# Shaping an antibody against an HPr-like protein

The target is a catabolite repression HPr-like protein, or phosphocarrier protein, from Salipaludibacillus; the sequence may cover just one domain. The site is mostly helical, with neighbouring strands and loops, and mixes charged, polar and hydrophobic side chains.

Target sequence: MEKKLMFCIPKGGFTVRESLEFVNFNSSFECEVSVVKNNRTINAKSILGTLSLLSTSKSGEELMIHLNGEDAEYASQQIARFIDKKITKANSKLDFSKPVESWL

Starting antibody Fv: VH: EVQLVESGGGLVQPGGSLRLSCAASGFTFSDYEMNWVRQAPGKGLEWVANISRSGAYIYYVDSVRGRFTISRDNAKNSLYLQMNSLRAEDTAVYYCAREAVDENGYYSPYFDYWGQGTLVTVSS VL: DIQMTQSPSTLSASVGDRVTITCRASQSIYTKLAWYQQKPRKAPKLLIYKASTLQSGVPSRFSGSGSGTEFTLTISSLQPDDFATYYCQQYYIYPLTFGGGTKVEIK

Co-folded model of the target and the binder:
Amino acid sequence: MEKKLMFCIPKGGFTVRESLEFVNFNSSFECEVSVVKNNRTINAKSILGTLSLLSTSKSGEELMIHLNGEDAEYASQQIARFIDKKITKANSKLDFSKPVESWL
Amino acid sequence: EVQLVESGGGLVQPGGSLRLSCAASGFTFSDYEMNWVRQAPGKGLEWVANISRSGAYIYYVDSVRGRFTISRDNAKNSLYLQMNSLRAEDTAVYYCAREAVDENGYYSPYFDYWGQGTLVTVSS
Amino acid sequence: DIQMTQSPSTLSASVGDRVTITCRASQSIYTKLAWYQQKPRKAPKLLIYKASTLQSGVPSRFSGSGSGTEFTLTISSLQPDDFATYYCQQYYIYPLTFGGGTKVEIK
């Protein structure tokens, strides 16, 4: 089963701690989890790859998360909320009212 | 004390529109995902829509997609449901429901607090 | 979508009886299941989450069990206050879905 999830890098970007939390969270799923940026695909369960990608990503940049496996739909819904929690924590003055219905 | 108070229900003709509101108090509203759940008279519960904390992620049951719009205003501690192109089968009590926080680090959308409901009747 | 099939639809029992309500999922939901009690003209009340964890303030005569696709709610000794309709709900994936309900009537 294949799922795709889009998000924008929130204000302040990802810290090293947040990137490690993201990798650990992604590693809990059975499906393959990848981050796609500018036609480059990184294993989101890889600490080095994910940290390198997120540490060089700036606020407002768009990333795609690609999931492939039996639990892909569950994982996509869980990852969306992980990211949404960071948007809320960013104490943003940016307009996040652009709701995105997750394609399922 | 957590409170959820729905309003905006009433009688409306088929094809009409109605806007439901839910006023939240007793908790930090912006920390919670919110849901609408409905119950037709004498029938069971049907989940209608979910909105994430920021509003970035929204889910609908298929029967209302394209007709209903869930939204929230975190500054006003308020949840909304805009209902357009109403049909007879939309007749129900509509509940505002607060999603529980997490279950061992995972989102677990079960509902720990519910409002008392507001009745929507769609009838010619 | 995950269909939740609840049985029986109606159940009559006497005070003191042991009551069991069954809920089946069309695919594995692991332990992502909640149970609710609803009395006439009232909102549902959460009883159990994670299939078997009792919500705070719920009497210990209520218990839940199961995982995967088969789940049960048990009331060990039915009390007059337990006259209500009971619903199961899966929360594994959207759309969230409920069972059809079980009305428990006191004989």

Every structure and outcome here comes from computational prediction, and none was measured. Residues are numbered sequentially along each chain, without an antibody numbering scheme. Each step modifies the best design so far and is compared with it.

## CDR-H2 and CDR-L3 along the target helix

Heavy-chain S54 hydrogen-bonds to target D84 through both backbone and side chain, while heavy-chain I58 has no lasting target contact. What happens with S54V and I58K together?

Predicted binding is greatly reduced, and the starting design stays. The variant cannot be placed reliably on the target. Valine lacks the hydroxyl that serine offers to D84, which is a plausible cause, although the new lysine may also contribute.

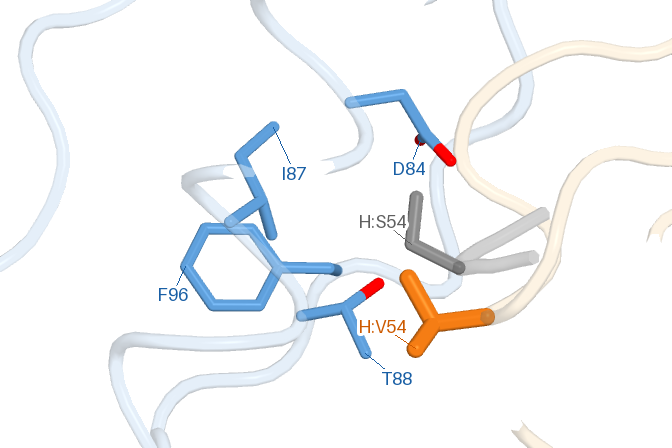
Heavy-chain S54V is overlaid on the earlier pose near target D84, I87, T88 and F96, with the old side chain gray, the new one orange and target residues blue. Here and below, any dashes link polar atoms that lie close in one sampled model; some don't hold up in repeat predictions, and the text doesn't count them.

Heavy-chain N50 grazes target R81. Heavy-chain R53 makes a backbone hydrogen bond to target D84 and holds its positive charge near that of target K85. How does the pair N50Q and R53W fare?

Predicted affinity decreases sharply, so neither change is kept. No dependable pose emerges. Tryptophan removes the charge conflict, but its bulk, or the extra length of glutamine, may disturb the fit of the loop.

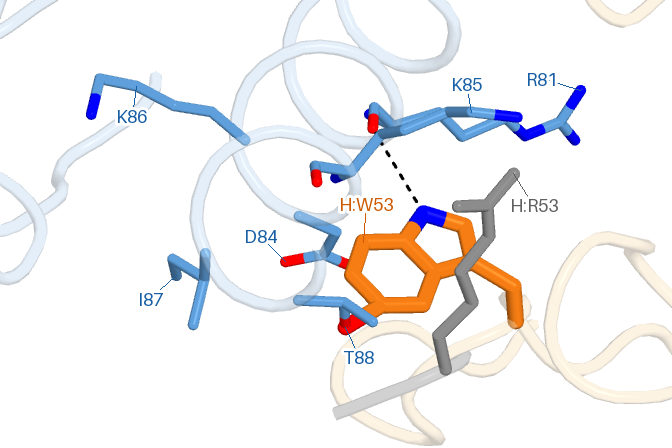
Heavy-chain R53W is shown with target R81, D84, K85 and T88.

Heavy-chain Y57 lies against target A80 and D84. What if Y57N is combined with heavy-chain R53K, at the position beside target D84 and K85?

Predicted binding is reduced, and the pair is dropped. The modelled placement is uncertain. Lysine retains the positive charge while asparagine gives up a broad aromatic surface, so the design may lose packing without relieving any repulsion.

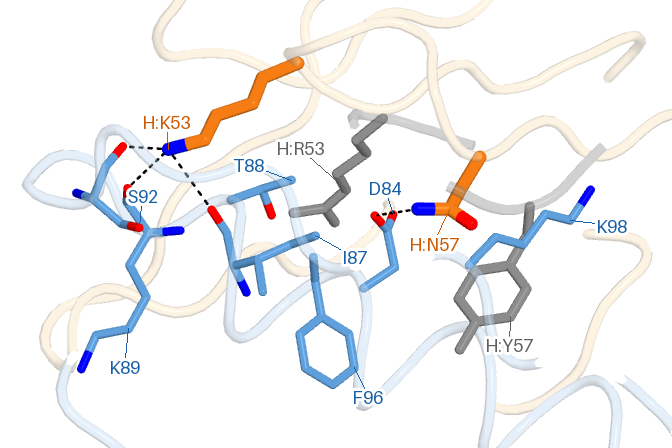
Heavy-chain Y57N and R53K appear with target D84, I87, T88 and F96.

Heavy-chain A56 brushes target D84, P99 and V100. Light-chain Y94 rests on target Q77 and R81 and hydrogen-bonds to the latter. What follows from A56E with Y94M?

There is a large decrease in predicted affinity, and both are discarded. Without a trustworthy pose, the cause is conjecture: glutamate could be repelled by D84, and methionine supplies neither the ring nor the hydroxyl of tyrosine.

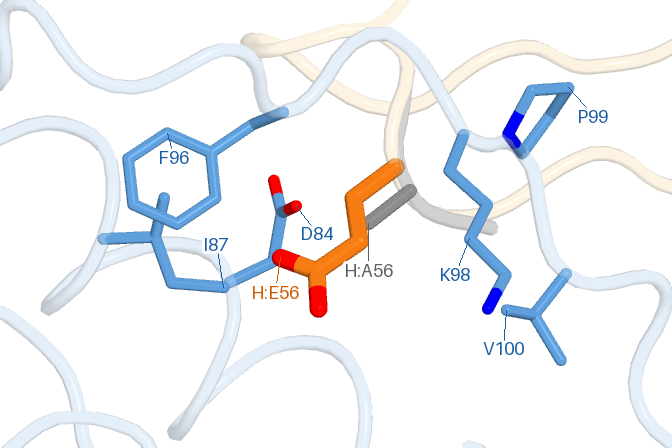
Heavy-chain A56E is overlaid on the earlier pose beside target D84, I87, P99 and V100.

Heavy-chain S52 hydrogen-bonds to target D84, whereas heavy-chain D102 has no consistent partner on the target. What is the effect of S52G and D102G?

Predicted binding is essentially unchanged, and the starting design remains the best so far. G52 only skims D84, and heavy-chain E33 now lies near that like-charged residue. The hydrogen bond from S52 appears dispensable, at least in this combination.

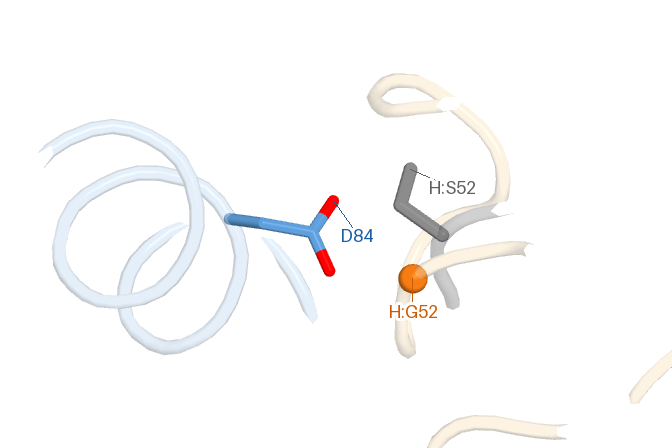
Heavy-chain S52G is shown beside target D84.

Light-chain Y92 sits against target Y74. How does Y92W do alongside heavy-chain S54F, which replaces a serine bonded to target D84?

Predicted affinity decreases steeply, and the changes are set aside. No reliable complex is obtained. Phenylalanine cannot reproduce the serine's side-chain bond, and either enlarged residue could crowd the interface.

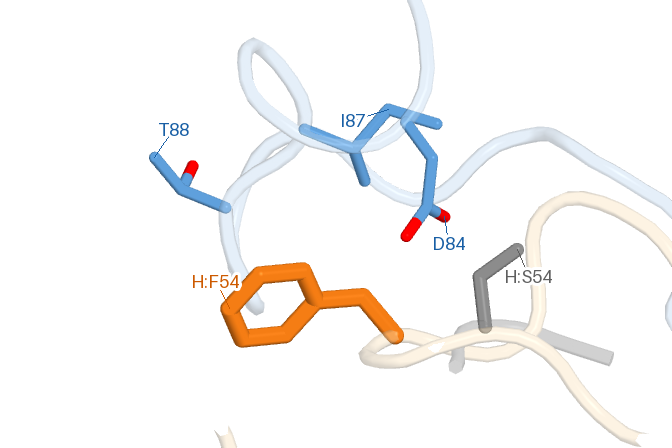
Heavy-chain S54F appears with target D84, I87 and T88.

Light-chain I93 touches target E73, Y74 and Q77. What does moving its branch point, with I93L, do?

This step leaves predicted binding about the same, and isoleucine stays. Leucine still meets E73 and Y74 but no longer Q77, suggesting some tolerance in the shape of this aliphatic side chain.

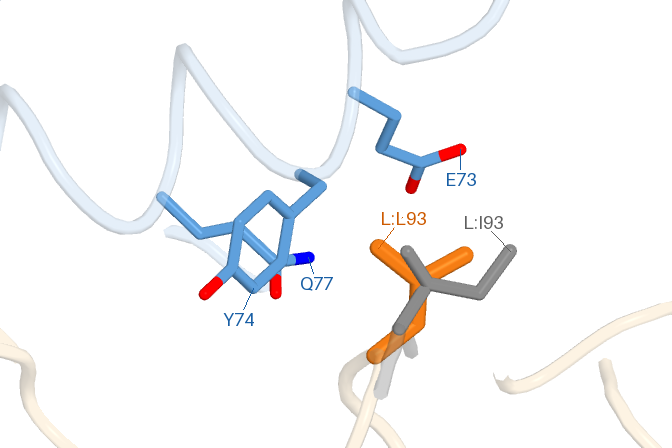
Light-chain I93L is shown with target E73, Y74 and Q77.

Heavy-chain G55 makes no persistent target contact. What comes of G55T together with light-chain Y92F, which removes the hydroxyl from the ring against target Y74?

Predicted binding is strongly reduced, so neither is carried forward. The pose is too uncertain for contacts to explain why. Glycine may permit a CDR-H2 turn that threonine strains, but a role for the lost hydroxyl cannot be excluded.

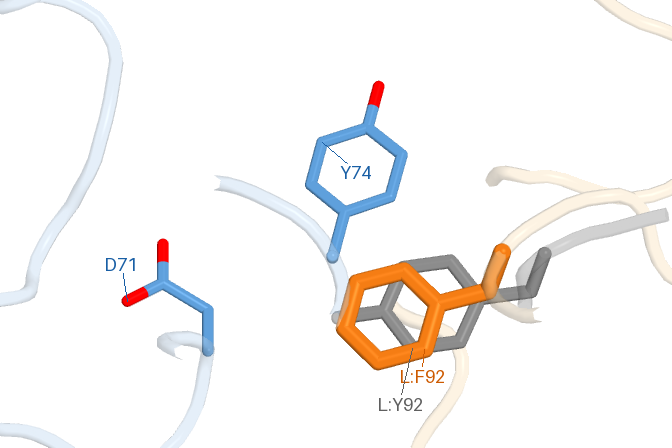
Light-chain Y92F appears beside target D71 and Y74.

Heavy-chain Y57 covers target A80 and D84, and light-chain I93 meets target E73, Y74 and Q77. What if both become charged, through Y57D and I93R?

A large drop in predicted affinity rules out the pair, and the antibody has no clear placement. Aspartate near D84 would probably add repulsion while removing packing. Arginine could in principle pair with E73, but its separate effect is unknown.

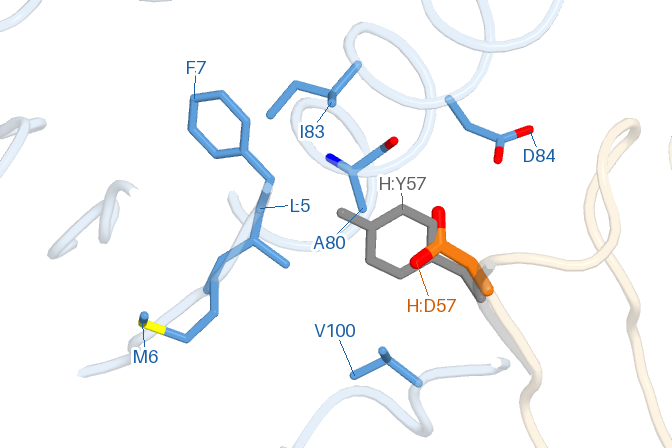
Heavy-chain Y57D is overlaid on the earlier pose among target L5, M6, A80, I83 and D84.

## CDR-H3 and the edges of the site

Heavy-chain V101, in CDR-H3, has no stable contact with the target. What does V101D do?

Predicted binding is improved, and V101D joins the best design so far. The aspartate has no stable target contact either, and the only new feature is the approach of heavy-chain E33 to like-charged target D84. These contacts do not explain the gain.

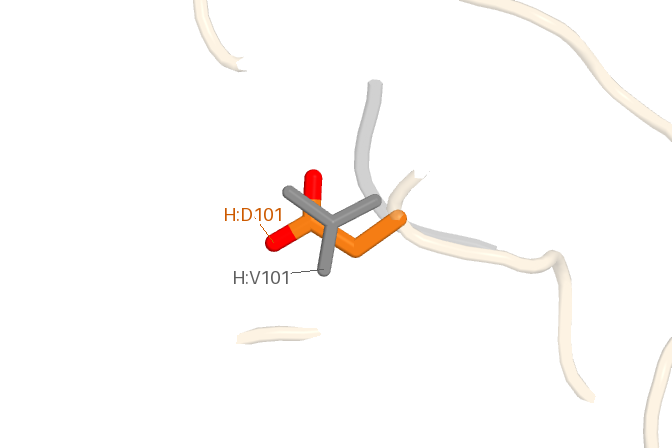
Heavy-chain V101D is shown with no target residue near enough to draw.

In this design, heavy-chain A56 shares a backbone-to-backbone hydrogen bond with target V100. Light-chain Y94 lies on target Q77, bonds to it through the backbone, and also hydrogen-bonds to target R81. How do A56Y and Y94F fare?

Predicted affinity increases greatly, and both changes are kept. Y56 nestles against target F7, C8, I87 and F96. Its neighbour, heavy-chain Y57, leaves target V100 to touch target L5 and hydrogen-bond to the backbone of M6. F94 preserves the Q77 interactions but loses the bond to R81. Covering a hydrophobic patch with a large ring is a likely source of the gain, though this step does not separate the two changes.

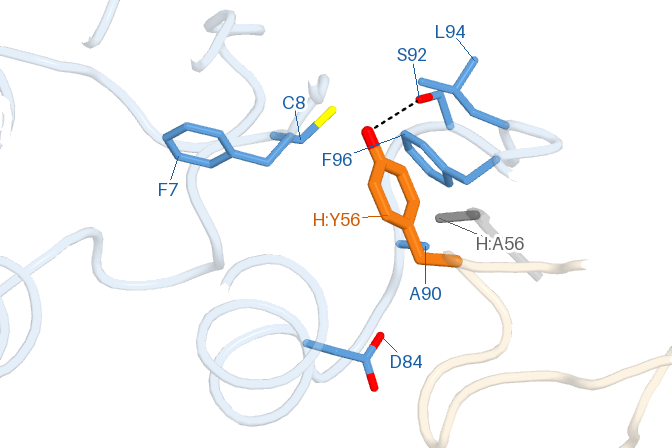
Heavy-chain A56Y appears with target F7, C8, D84 and F96.

Heavy-chain E33 leans on target R81 and forms a salt bridge with it, but sits near acidic target D84. Heavy-chain R53 bonds to D84 through its backbone and presses against basic target K85. What results from E33S with R53G?

The pair improves predicted binding and is carried forward. S33 only grazes R81, and G53 keeps the backbone bond to D84. Heavy-chain N50 loses a hydrogen bond to R81, while heavy-chain D102 gains a salt bridge to it. Together the changes probably relieve like-charge repulsion while leaving R81 with an acidic partner.

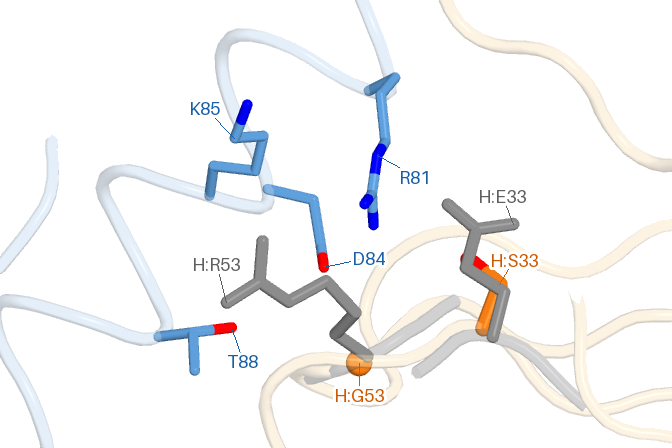
Heavy-chain R53G and E33S are shown with target R81, D84, K85 and T88.

## Around target D84 and Y74

Heavy-chain S54 now touches target I87 as well as hydrogen-bonding to target D84. What happens with S54G alone?

Predicted binding is greatly reduced, so serine stays. Glycine makes no lasting contact and the pose shifts. Heavy-chain S52 loses its packing against D84, G53 its bond to D84, and Y56 its contact with target C8. New interactions, including a salt bridge from heavy-chain E99 to target R81, do not compensate. This single change suggests that the serine side chain anchors the surrounding loop, consistent with the earlier valine and phenylalanine results.

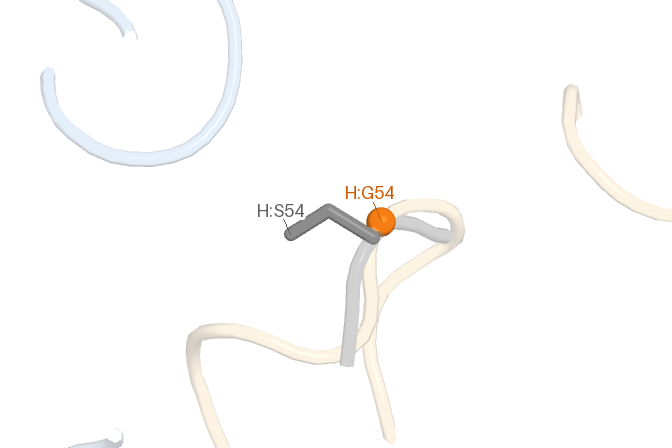
Heavy-chain S54G is shown with the old binder overlaid on the new pose and no target residue close enough to draw.

Light-chain Y92 still rests on target Y74. What is the effect of Y92G?

Predicted affinity decreases, and tyrosine is retained. Glycine makes only glancing contact with target Y74 and Q77, and light-chain I93 loses Q77, although heavy-chain Y56 picks up target F7. The tyrosine probably provides useful packing and helps position its neighbour.

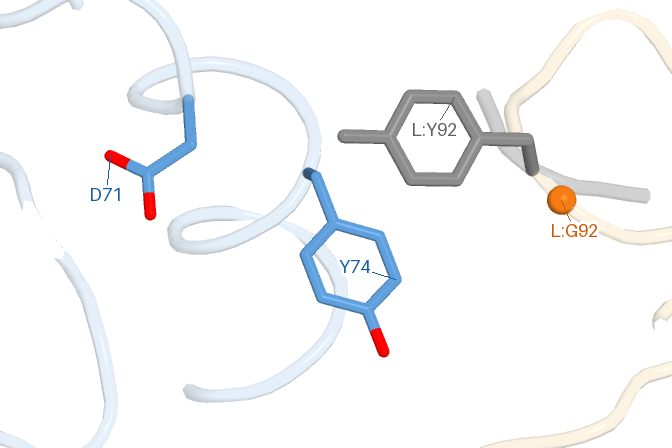
Light-chain Y92G appears with target D71 and Y74.

Heavy-chain D31, in CDR-H1, lies just within reach of target R81 and T88. How does D31Y fare?

Predicted binding is practically unchanged, and the change is not adopted. Tyrosine merely brushes target R81, T88 and S92. Heavy-chain Y56 gains contact with target F7 as Y57 loses target I83. Position 31 seems too peripheral for the ring to bury much surface.

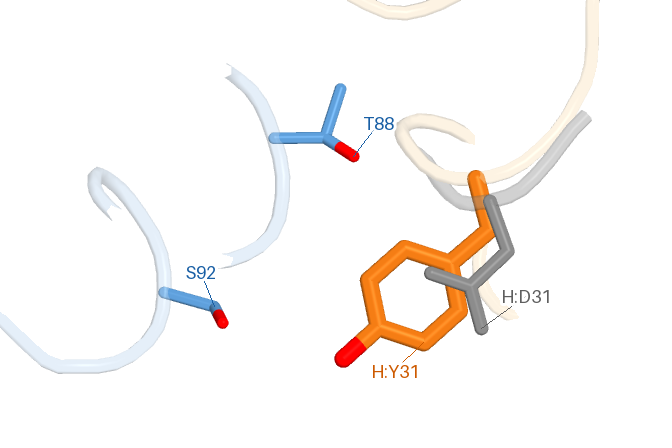
Heavy-chain D31Y is shown near target T88 and S92.

Heavy-chain S52 and S54 both hydrogen-bond to target D84, and S54 also touches target I87. What if they are changed by S52A and S54K?

Predicted affinity decreases sharply, and both serines stay. A52 and K54 touch D84 without hydrogen bonds, and the lysine forms no salt bridge despite its opposite charge. Heavy-chain Y56 gains a backbone bond to D84 but loses its contact with target C8 and its bond to target E62. The salt bridge to target R81 passes from heavy-chain D102 to E99. Since S52G was tolerated earlier and S54G was not, losing S54 is the likelier cause.

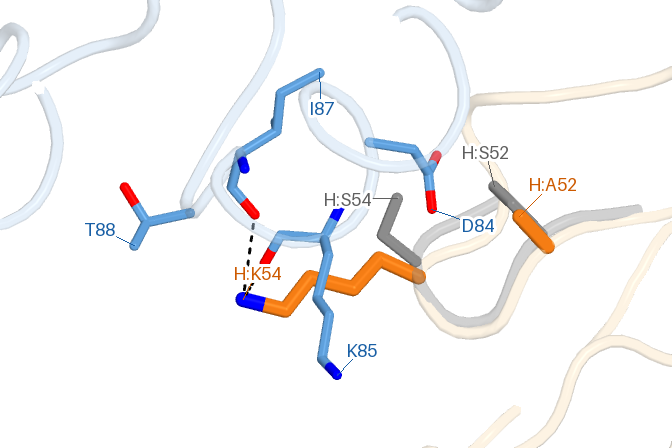
Heavy-chain S54K and S52A appear near target D84, K85, I87 and T88, with the old binder overlaid on the new pose.

Heavy-chain Y57 spans target L5, A80, I83 and D84 and bonds to the backbone of target M6, while light-chain Y92 meets target Y74. What do Y57H and Y92I bring?

Predicted binding is much reduced, and neither is kept. Histidine touches A80 and hydrogen-bonds to D84, but no longer reaches L5, M6 or I83. I92 still meets Y74, light-chain I93 loses target E73, and heavy-chain S33 gains a bond to target R81. Smaller side chains probably cost packing in both regions, in unknown proportions.

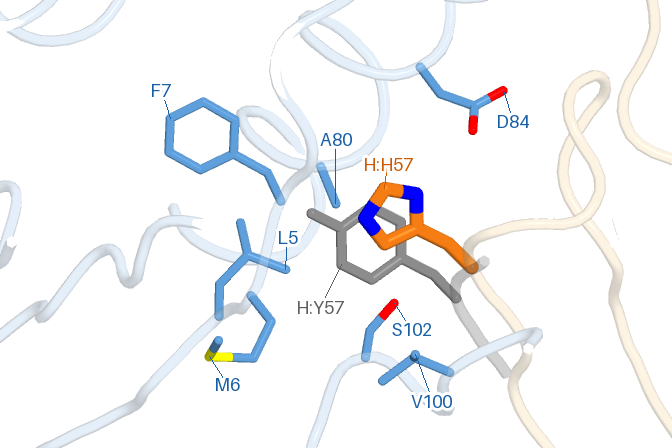
Heavy-chain Y57H is shown with target L5, M6, A80 and D84.

## The whole interface

The best design overall carries heavy-chain E33S, R53G, A56Y and V101D with light-chain Y94F. Its predicted binding is greatly improved over the start, and its interface is modelled with confidence.

Final design: VH: EVQLVESGGGLVQPGGSLRLSCAASGFTFSDYSMNWVRQAPGKGLEWVANISGSGYYIYYVDSVRGRFTISRDNAKNSLYLQMNSLRAEDTAVYYCAREADDENGYYSPYFDYWGQGTLVTVSS VL: DIQMTQSPSTLSASVGDRVTITCRASQSIYTKLAWYQQKPRKAPKLLIYKASTLQSGVPSRFSGSGSGTEFTLTISSLQPDDFATYYCQQYYIFPLTFGGGTKVEIK

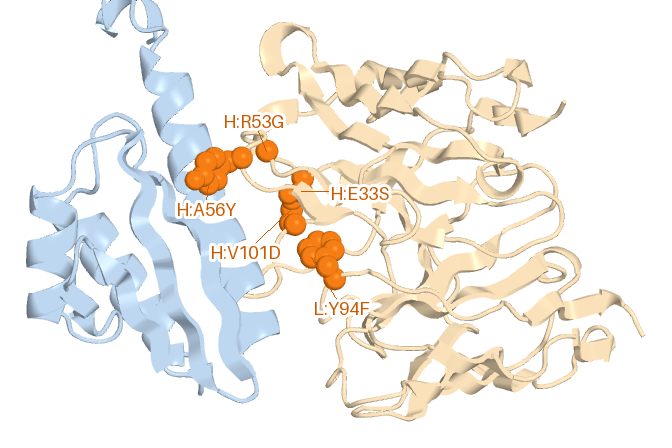
The final complex shows the target in pale blue and the binder in pale orange, with side chains that differ from the start as orange spheres.

The predictions favor a CDR-H2 loop that surrounds target D84 with hydrogen bonds from heavy-chain S52, S54 and the backbone of G53. The small hydroxyl-bearing side chain at position 54 has the clearest support, since every variant replacing it fares far worse. Beside it, the favored design has large aromatics that also hydrogen-bond: heavy-chain Y56 against target C8, E62 and I87, and heavy-chain Y57 between the target helix and the strand at L5 and M6.

In CDR-H3, heavy-chain D102 pairs with target R81 and K85, and aspartate is preferred to valine at position 101 for reasons that remain unclear. Heavy-chain Y106 engages target F25, S28, F29 and Q78, and heavy-chain Y107 engages Q78 and R81, though neither tyrosine was varied. On the light chain, the predictions favor tyrosine at 92 against target Y74, isoleucine or leucine at 93, and an aromatic residue at 94 against target Q77, where the hydroxyl appears optional.

The predictions argue against replacing heavy-chain S54, shrinking heavy-chain Y57 or light-chain Y92, and placing like charges beside target D84 or K85. Heavy-chain G55 is also best left alone, although the advice on G55, Y57 and charge rests on paired changes.